The target was tubulin-specific chaperone A from Agaricomycetes.

Target sequence: MSDTAAIQKQLKIKSGVVQRLAKEAKLYIKETGQLTTRKAKLVADGAEEWDIKNATKMVDESEKMEIDTKTRLDKAIADLKQLIVAAKEDAALKDNESLLKAEETINNATA

Starting minibinder sequence: GIDLKKAKKKGLKQAKEQLEDLMADEGDDEAFEKILKQAEDRVEKIFKKFKKRALAREDEDNEEEDELIVDLFLAKVAPAVEDVFLSN

Structure prediction before any mutation:
């Protein structure tokens, strides 16, 4: 496989990695919000201590997953950015669809 | 509530379709079946974890929460298939 073809394939794969992690990150933010609202309702309703403790644990676990996913996303973005730099040094990849998509993916994931 | 069995089936279908796309230019059926089995095993592990979390929250009938559980499960399937593919 030529260096140009190898870079193009990796651009496609690493762009996919960023896209899936960005989606996962949004989903954990939604989950944390839902769990936080549920905990707040339990407290306001005077629920039993163990129910509030369980709701608190679920919020904490969701927040940990949110942080973990963000860390993995940041690494995936850095890896893709590094590949984009290498790809731009290859004149055969100018205006290449996979390179343009990779740049769009970075912009969408960091906006 | 969610039909968790249906969600698992959807995750397995998604994994197979994703692998077909990743290997579309390769005519190696033996490699495809080997990698597919690994991907399906990974989906099973992901499903067990998300089923456990889904059951812990089924005290309330909430369509939005049900959809989020399924979305989280499916979002985990895609990177697992990619990881399996890249490892082979």
């Amino acid at each position: 496989m030529s260096d140009t073809a190898a870079i193009q394939k990796q651009l496609k794969i690493k762009s996919g990695v960023v896209q899936r992690l960005a989606k996962e990150a949004k989903l954990y933010i939604k989950e944390t919000g839902q769990l936080t609202t549920r905990k707040a309702k339990l407290v306001a309703d005077g629920a039993e201590e163990w129910d509030i403790k369980n709701a608190t644990k679920m919020v904490d676990e969701s927040e940990k997953m949110e942080i973990d996913t963000k860390t993995r996303l940041d690494k995936a973005i850095a890896d893709l950015k590094q590949l984009i730099v290498a790809a731009k040094e290859d004149a055969a990849l100018k205006d290449n669809e996979s390179l343009l998509k990779a740049e769009e993916t970075i912009n969408n994931a960091t906006a | 509530g969610i039909d968790l069995k249906k969600a698992k089936k959807k995750g397995l279908k998604q994994a197979k379709e994703q692998l077909e796309d990743l290997m579309a230019d390769e005519g190696d059926d033996e490699a495809f079946e080997k990698i597919l089995k690994q991907a399906e095993d990974r989906v099973e592990k992901i499903f067990k974890k998300f089923k456990k979390r889904a059951l812990a929250r089924e005290d309330e009938d909430n369509e939005e929460e049900d959809e989020l559980i399924v979305d989280l499960f499916l979002a985990k399937v895609a990177p697992a298939v990619e990881d399996v593919f890249l490892s082979n």

All structures and outcomes here came from prediction rather than measurement, and real binding may differ.

The first mutant changed the binder's Asp71 to Gln, in helix 3, and ranked about the same as the starting design. Both side chains lay against the target's Leu27. Removing the charge and adding a methylene group left that contact in place, which suggested that it did not depend on a carboxylate. The starting design remained the incumbent, the best design so far and the parent of the next mutant.

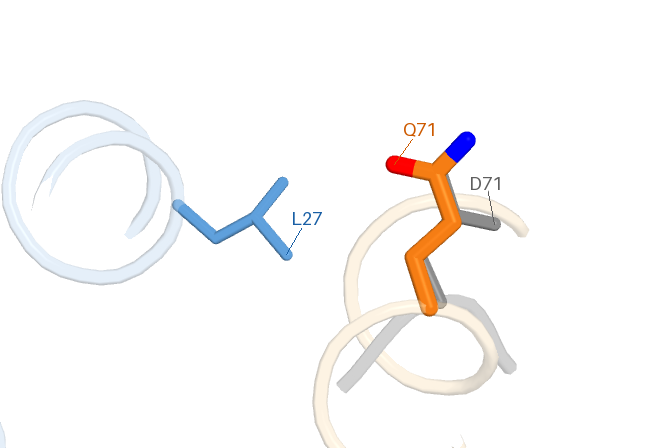
Binder Asp71 to Gln beside target Leu27, with the old side chain in gray, the new one in orange and the target in blue. These views use one predicted model apiece and draw its polar contacts as dashes; the description keeps to bonds found in a majority of the models.

Lys76 to Leu, farther along the binder's helix 3, was disfavored by the calculation. The lysine had rested against the target's Glu24 and formed a salt bridge with it, although it also lay near the like charge of target Arg72. With leucine, the binder could not be placed reliably on the target. The pairing with Glu24 was probably worth more than any relief from repulsion, and lysine stayed.

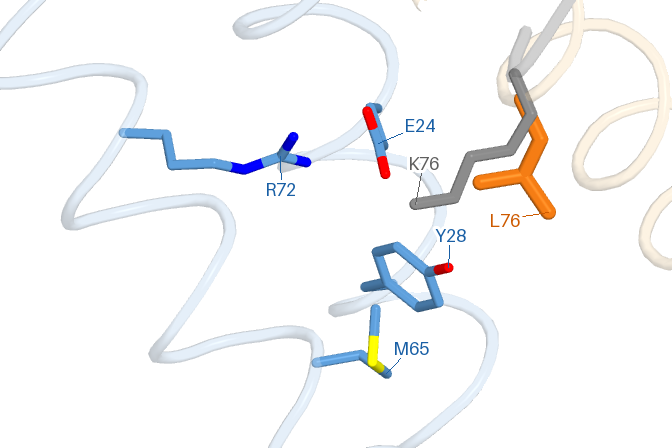
Binder Lys76 to Leu, shown with target Glu24, Tyr28, Met65 and Arg72.

Changing the binder's Pro79 to Thr, also in helix 3, produced a large predicted gain. Proline had leaned on the target's Arg20, whereas threonine made a hydrogen bond to target Glu24. Proline also lacks the backbone NH that an internal helix position normally donates, so the mutation may have both added a polar contact and allowed a more regular helix. This mutant became the incumbent.

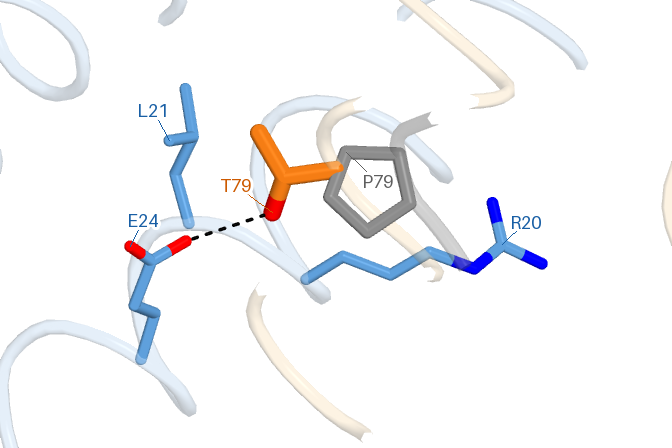
Binder Pro79 to Thr, shown with target Arg20, Leu21 and Glu24.

With Thr79 in place, Leu72 to Phe in the binder's helix 3 ranked worse and was dropped. The ring touched the same target residues as leucine: Leu27, Tyr28 and Glu31. Nearby, however, binder Leu68 lost its contact with target Leu27, and binder Ala75 lost its contact with target Glu24. The larger side chain seemed to hold its own place at the expense of the helical turns on either side.

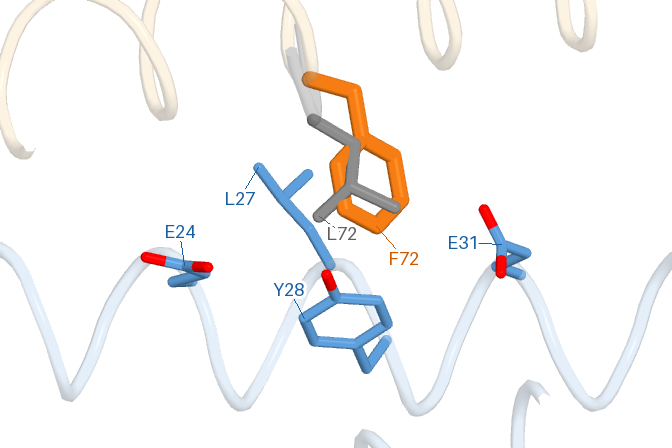
Binder Leu72 to Phe among target Glu24, Leu27, Tyr28 and Glu31.

Predicted binding was much weaker when the binder's Ala75 was mutated to His. In the incumbent, this small helix 3 residue sat against the target's Glu24. Histidine lay against target Lys23 and Leu27 instead, while binder Leu68 parted from target Gln34 and binder Asp71 from target Leu27. A new contact between binder Leu86 and target Ile13 did not compensate. The imidazole ring was probably too bulky for so close an approach between helices, and alanine was kept.

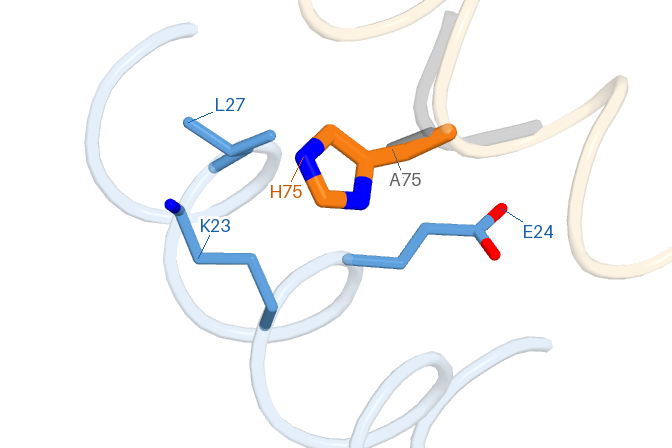
Binder Ala75 to His, with target Lys23, Glu24 and Leu27.

Leu86 to Asp, near the end of the binder's helix 3, gave a predicted loss. Leucine had only grazed the target's Ile13 and Val17, and aspartate kept just a marginal contact with Ile13. So small a change in contacts explained little, but burying even part of a carboxylate beside hydrophobic residues may have carried a desolvation cost. The incumbent was unchanged.

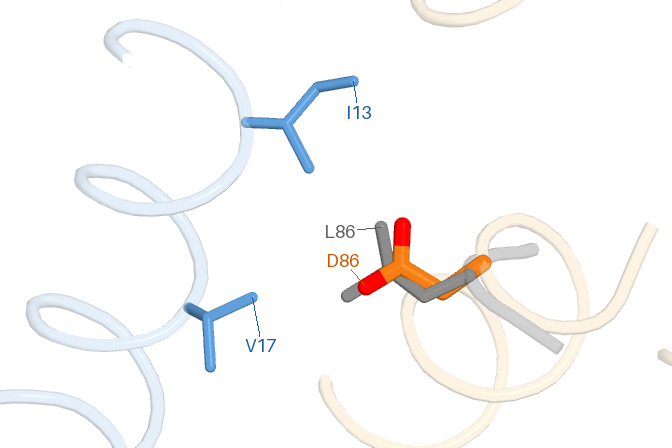
Binder Leu86 to Asp near target Ile13 and Val17.

The calculation favored Glu65 to Met, early in the binder's helix 3. Glutamate had touched the target's Gln34; methionine kept that contact and also reached target Leu35. At the far end of the helix, binder Leu86 settled against target Ile13. A flexible, nonpolar side chain plausibly suited the surface around Leu35 better than a charged one. The mutation was carried forward with Thr79.

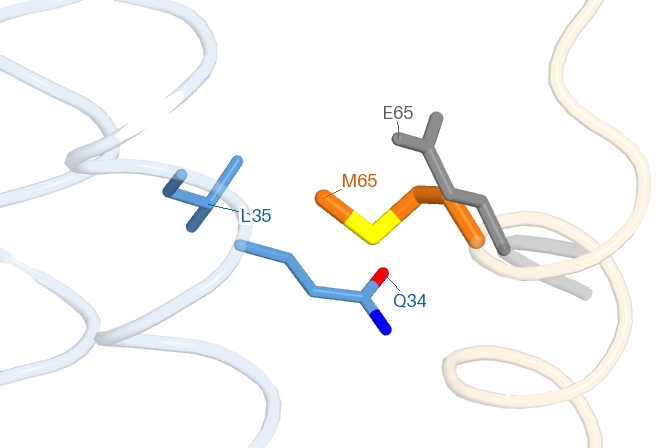
Binder Glu65 to Met beside target Gln34 and Leu35.

In the binder's helix 2, Arg53 to Lys outperformed the incumbent in silico and replaced it. Arginine had formed salt bridges with the target's Glu31 and Glu61, while lysine paired with Glu31 alone. The contacts therefore did not explain the gain. A design with more salt bridges need not rank higher, since the value of an ion pair also depends on its geometry and on the water it displaces.

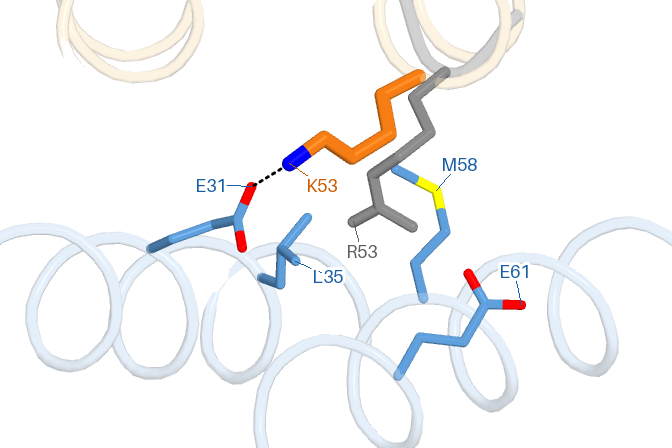
Binder Arg53 to Lys, shown with target Glu31, Leu35, Met58 and Glu61.

The binder's Leu72 to Met was strongly disfavored by the calculation. In this incumbent, leucine lay against the target's Leu27 and Tyr28. Methionine touched both and added target Glu31, and binder Phe85 gained a contact with target Ile13. Yet packing was lost between binder Arg57 and target Met58, and between binder Lys76 and target Glu24. As with phenylalanine, the local contacts survived while others gave way, suggesting that leucine's compact, branched shape helped seat the binder. Leucine stayed.

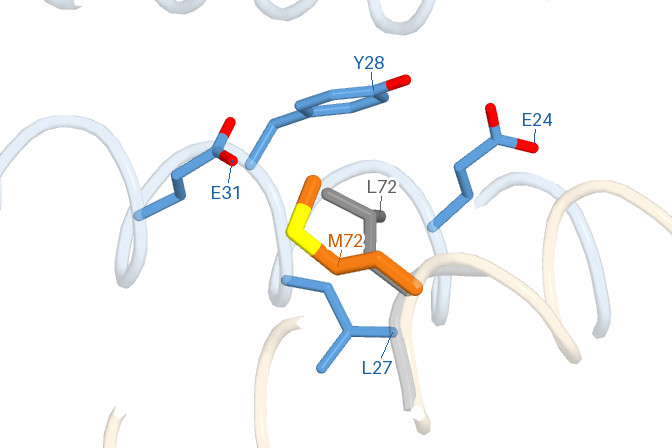
Binder Leu72 to Met among target Glu24, Leu27, Tyr28 and Glu31.

Mutating the binder's Asp71 to Met left predicted binding essentially unchanged. Methionine rested on the target's Leu27, as aspartate had, and binder Leu72 picked up a contact with target Glu31. Acidic, neutral polar and hydrophobic side chains had now fared alike at position 71, so the site appeared fairly indifferent to chemistry. The incumbent kept its aspartate.

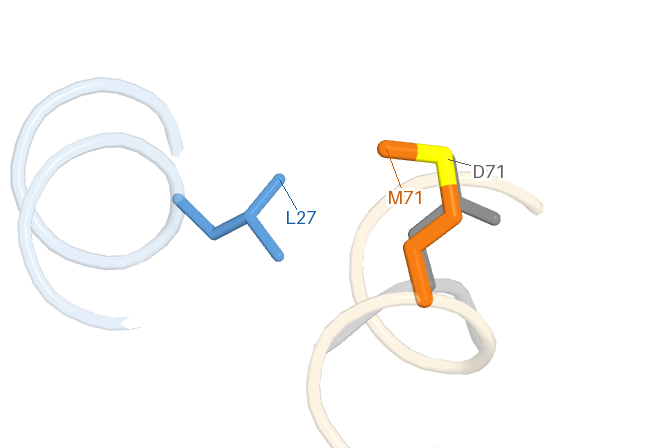
Binder Asp71 to Met beside target Leu27.

Arg57 to Tyr, in the binder's helix 2, ranked level with the incumbent. Arginine had touched the target's Met58 while sitting close to the positive charge of target Arg38. Tyrosine removed that like-charge pairing and lay against target Leu35, Arg38 and Met58. Although these contacts looked more favorable, they brought no clear predicted benefit, for reasons that were not apparent. The mutation was not adopted.

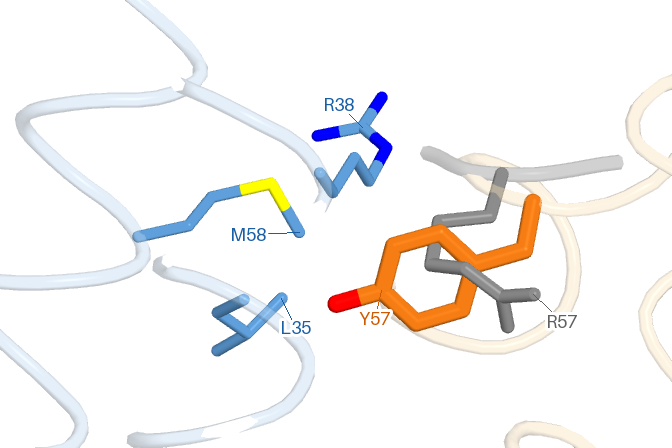
Binder Arg57 to Tyr, with target Leu35, Arg38 and Met58.

Glu82 to Val, in the binder's helix 3, was neutral in silico. Glutamate had lain against the target's Val17 and Arg20 and formed a salt bridge with the arginine. Valine preserved the packing on both but could not form the ion pair. Either that bridge contributed little, or a more hydrophobic neighbor for Val17 offset its loss. Glutamate remained in the incumbent.

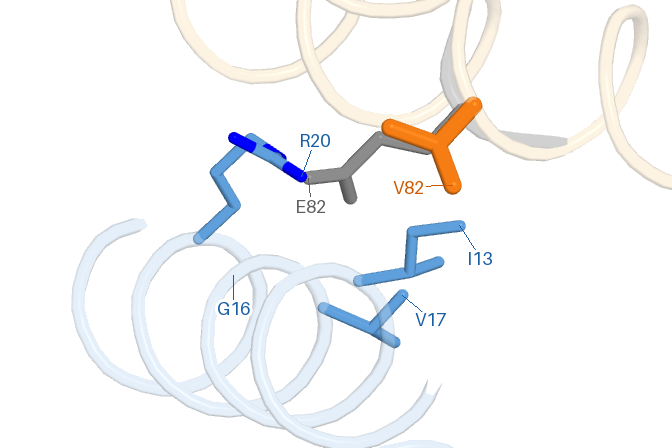
Binder Glu82 to Val, shown with target Ile13, Gly16, Val17 and Arg20.

A large predicted loss followed the mutation of binder Leu72 to Tyr. Leucine had nestled against the target's Leu27 and Tyr28, but the tyrosine mutant had no dependable bound arrangement from which to read new contacts. Together with phenylalanine and methionine, it suggested a site that fitted leucine closely and accommodated longer or aromatic side chains poorly. The incumbent stood.

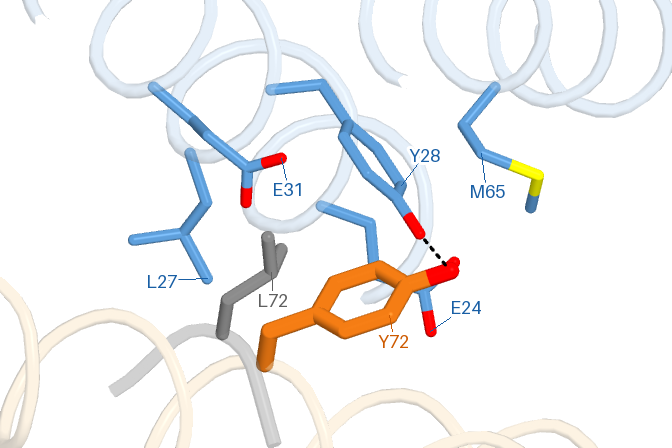
Binder Leu72 to Tyr, shown with target Glu24, Leu27, Tyr28, Glu31 and Met65.

One helical turn earlier, the binder's Leu68 to Ser underperformed in silico. Leucine had spread across the target's Leu27, Lys30, Glu31 and Gln34. Serine formed hydrogen bonds to Lys30 and Gln34 instead. Binder Leu72 gained a contact with target Glu31, but binder Glu64 lost both its hydrogen bond and its packing with target Gln34. Long polar side chains offer nonpolar stems to pack against, and covering that surface apparently mattered more than the new hydrogen bonds. Leucine was retained.

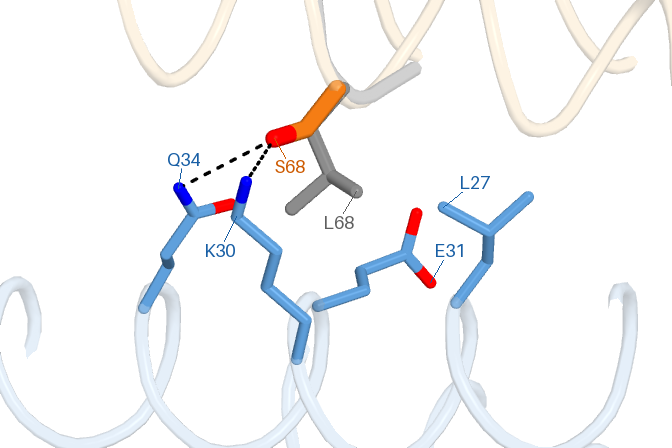
Binder Leu68 to Ser among target Leu27, Lys30, Glu31 and Gln34.

Glu60 to Val, in the loop between the binder's helices 2 and 3, ranked far worse and was discarded. Glutamate had lain against the target's Arg38 and formed a salt bridge with it, whereas valine made no lasting contact with the target. Binder Glu64 also came away from target Gln34. Binder Arg57 exchanged its proximity to target Arg38 for a salt bridge with target Glu31, without rescuing the mutant. The loop's negative charge probably anchored this end of the interface.

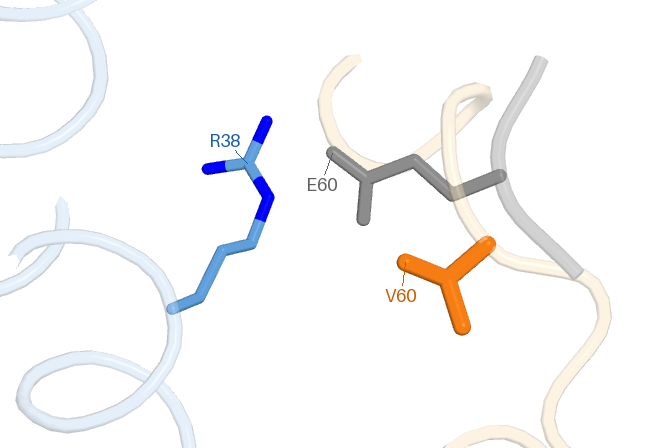
Binder Glu60 to Val near target Arg38.

Predicted binding was weaker with Ala78 to Thr in the binder's helix 3. Alanine had only brushed the target's Arg20; threonine made fuller contact with it, and binder Leu72 gained a contact with target Glu31. These additions did not account for the loss. One possibility was that threonine, with its branched beta carbon, supported the helix less well than alanine. The mutation was set aside.

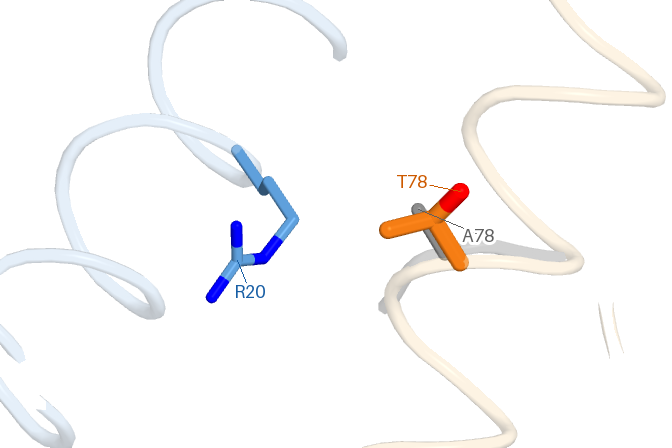
Binder Ala78 to Thr beside target Arg20.

Shortening the binder's Glu82 to Asp made predicted binding stronger. Aspartate kept the packing against the target's Val17 and Arg20, along with the salt bridge to Arg20. The differences lay elsewhere: in the binder's helix 1, Gln18 met target Arg20 and Asp21 paired with target Lys12, while binder Leu72 reached target Glu31. Binder Arg57 lost contact with target Met58, as did binder Leu86 with target Ile13. Since valine had merely matched glutamate, the combination of short reach and negative charge may have let the binder settle more favorably. This mutant became the incumbent.

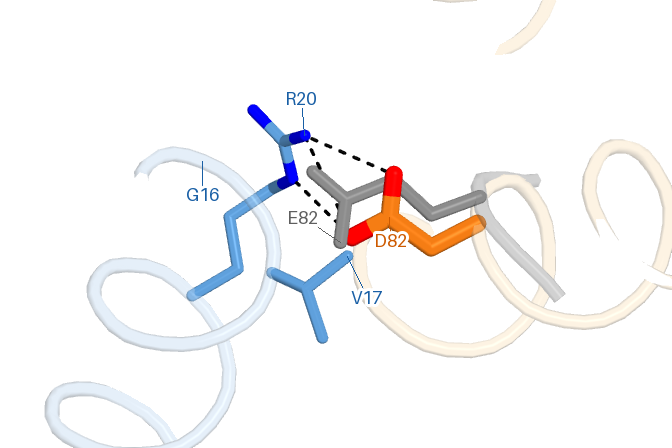
Binder Glu82 to Asp, with target Gly16, Val17 and Arg20.

The binder's Thr79 to Asn brought neither a clear predicted gain nor a loss. Threonine had touched the target's Arg20, Leu21 and Glu24, with a hydrogen bond to Glu24. Asparagine kept that bond and the packing on Arg20 and Leu21, and added hydrogen bonding to their backbone. Both residues supplied a donor for Glu24 and the backbone NH that proline lacked, which could explain their similar rank. Threonine stayed.

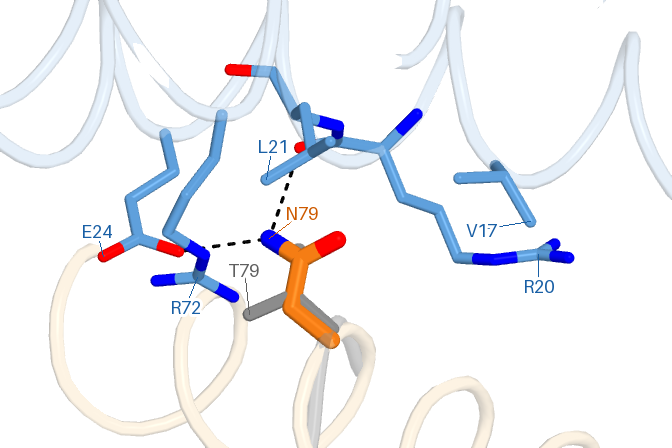
Binder Thr79 to Asn, shown with target Val17, Arg20, Leu21, Glu24 and Arg72.

The best design overall combined Arg53 to Lys, Glu65 to Met, Pro79 to Thr and Glu82 to Asp. It ranked far better than the starting design, and its interface was predicted with confidence.

Final minibinder sequence: GIDLKKAKKKGLKQAKEQLEDLMADEGDDEAFEKILKQAEDRVEKIFKKFKKKALAREDEDNEEMDELIVDLFLAKVATAVDDVFLSN

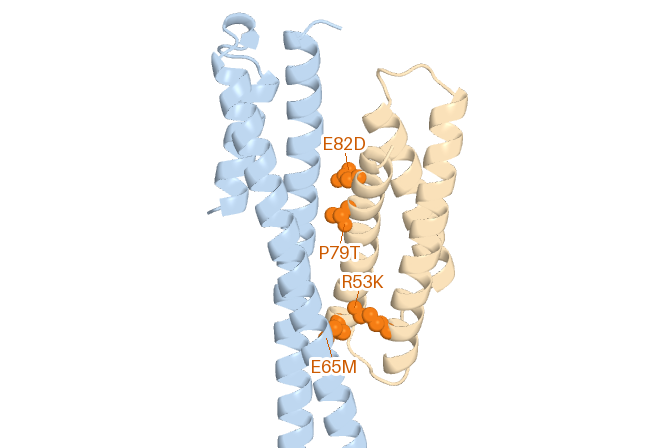
The whole final complex, with the target in pale blue, the binder in pale orange and the side chains that differ from the start as orange spheres.

Against this target, the predictions favored a binder whose helix 3 carried most of the interface with closely fitted side chains. Binder Leu68 and Leu72 covered the target surface around Leu27, Tyr28 and Glu31, binder Met65 reached target Leu35, and small alanines suited binder positions 75 and 78. At the target's Glu24, the preferred partners were the positive charge of binder Lys76 and a small hydrogen-bond donor, Thr or Asn, at binder position 79.

Around that core, the calculation favored complementary charges of particular lengths: binder Lys53 for target Glu31, binder Asp82 for target Arg20 and, in the loop, binder Glu60 for target Arg38. Binder positions 57 and 71 tolerated the replacements tried. The changes to avoid in the binder, by these predictions, were proline at 79, larger residues at 75 or 78, aromatics or methionine at 72, serine at 68, aspartate at 86 beside the target's Ile13, and nonpolar replacements for the salt-bridging Glu60 and Lys76.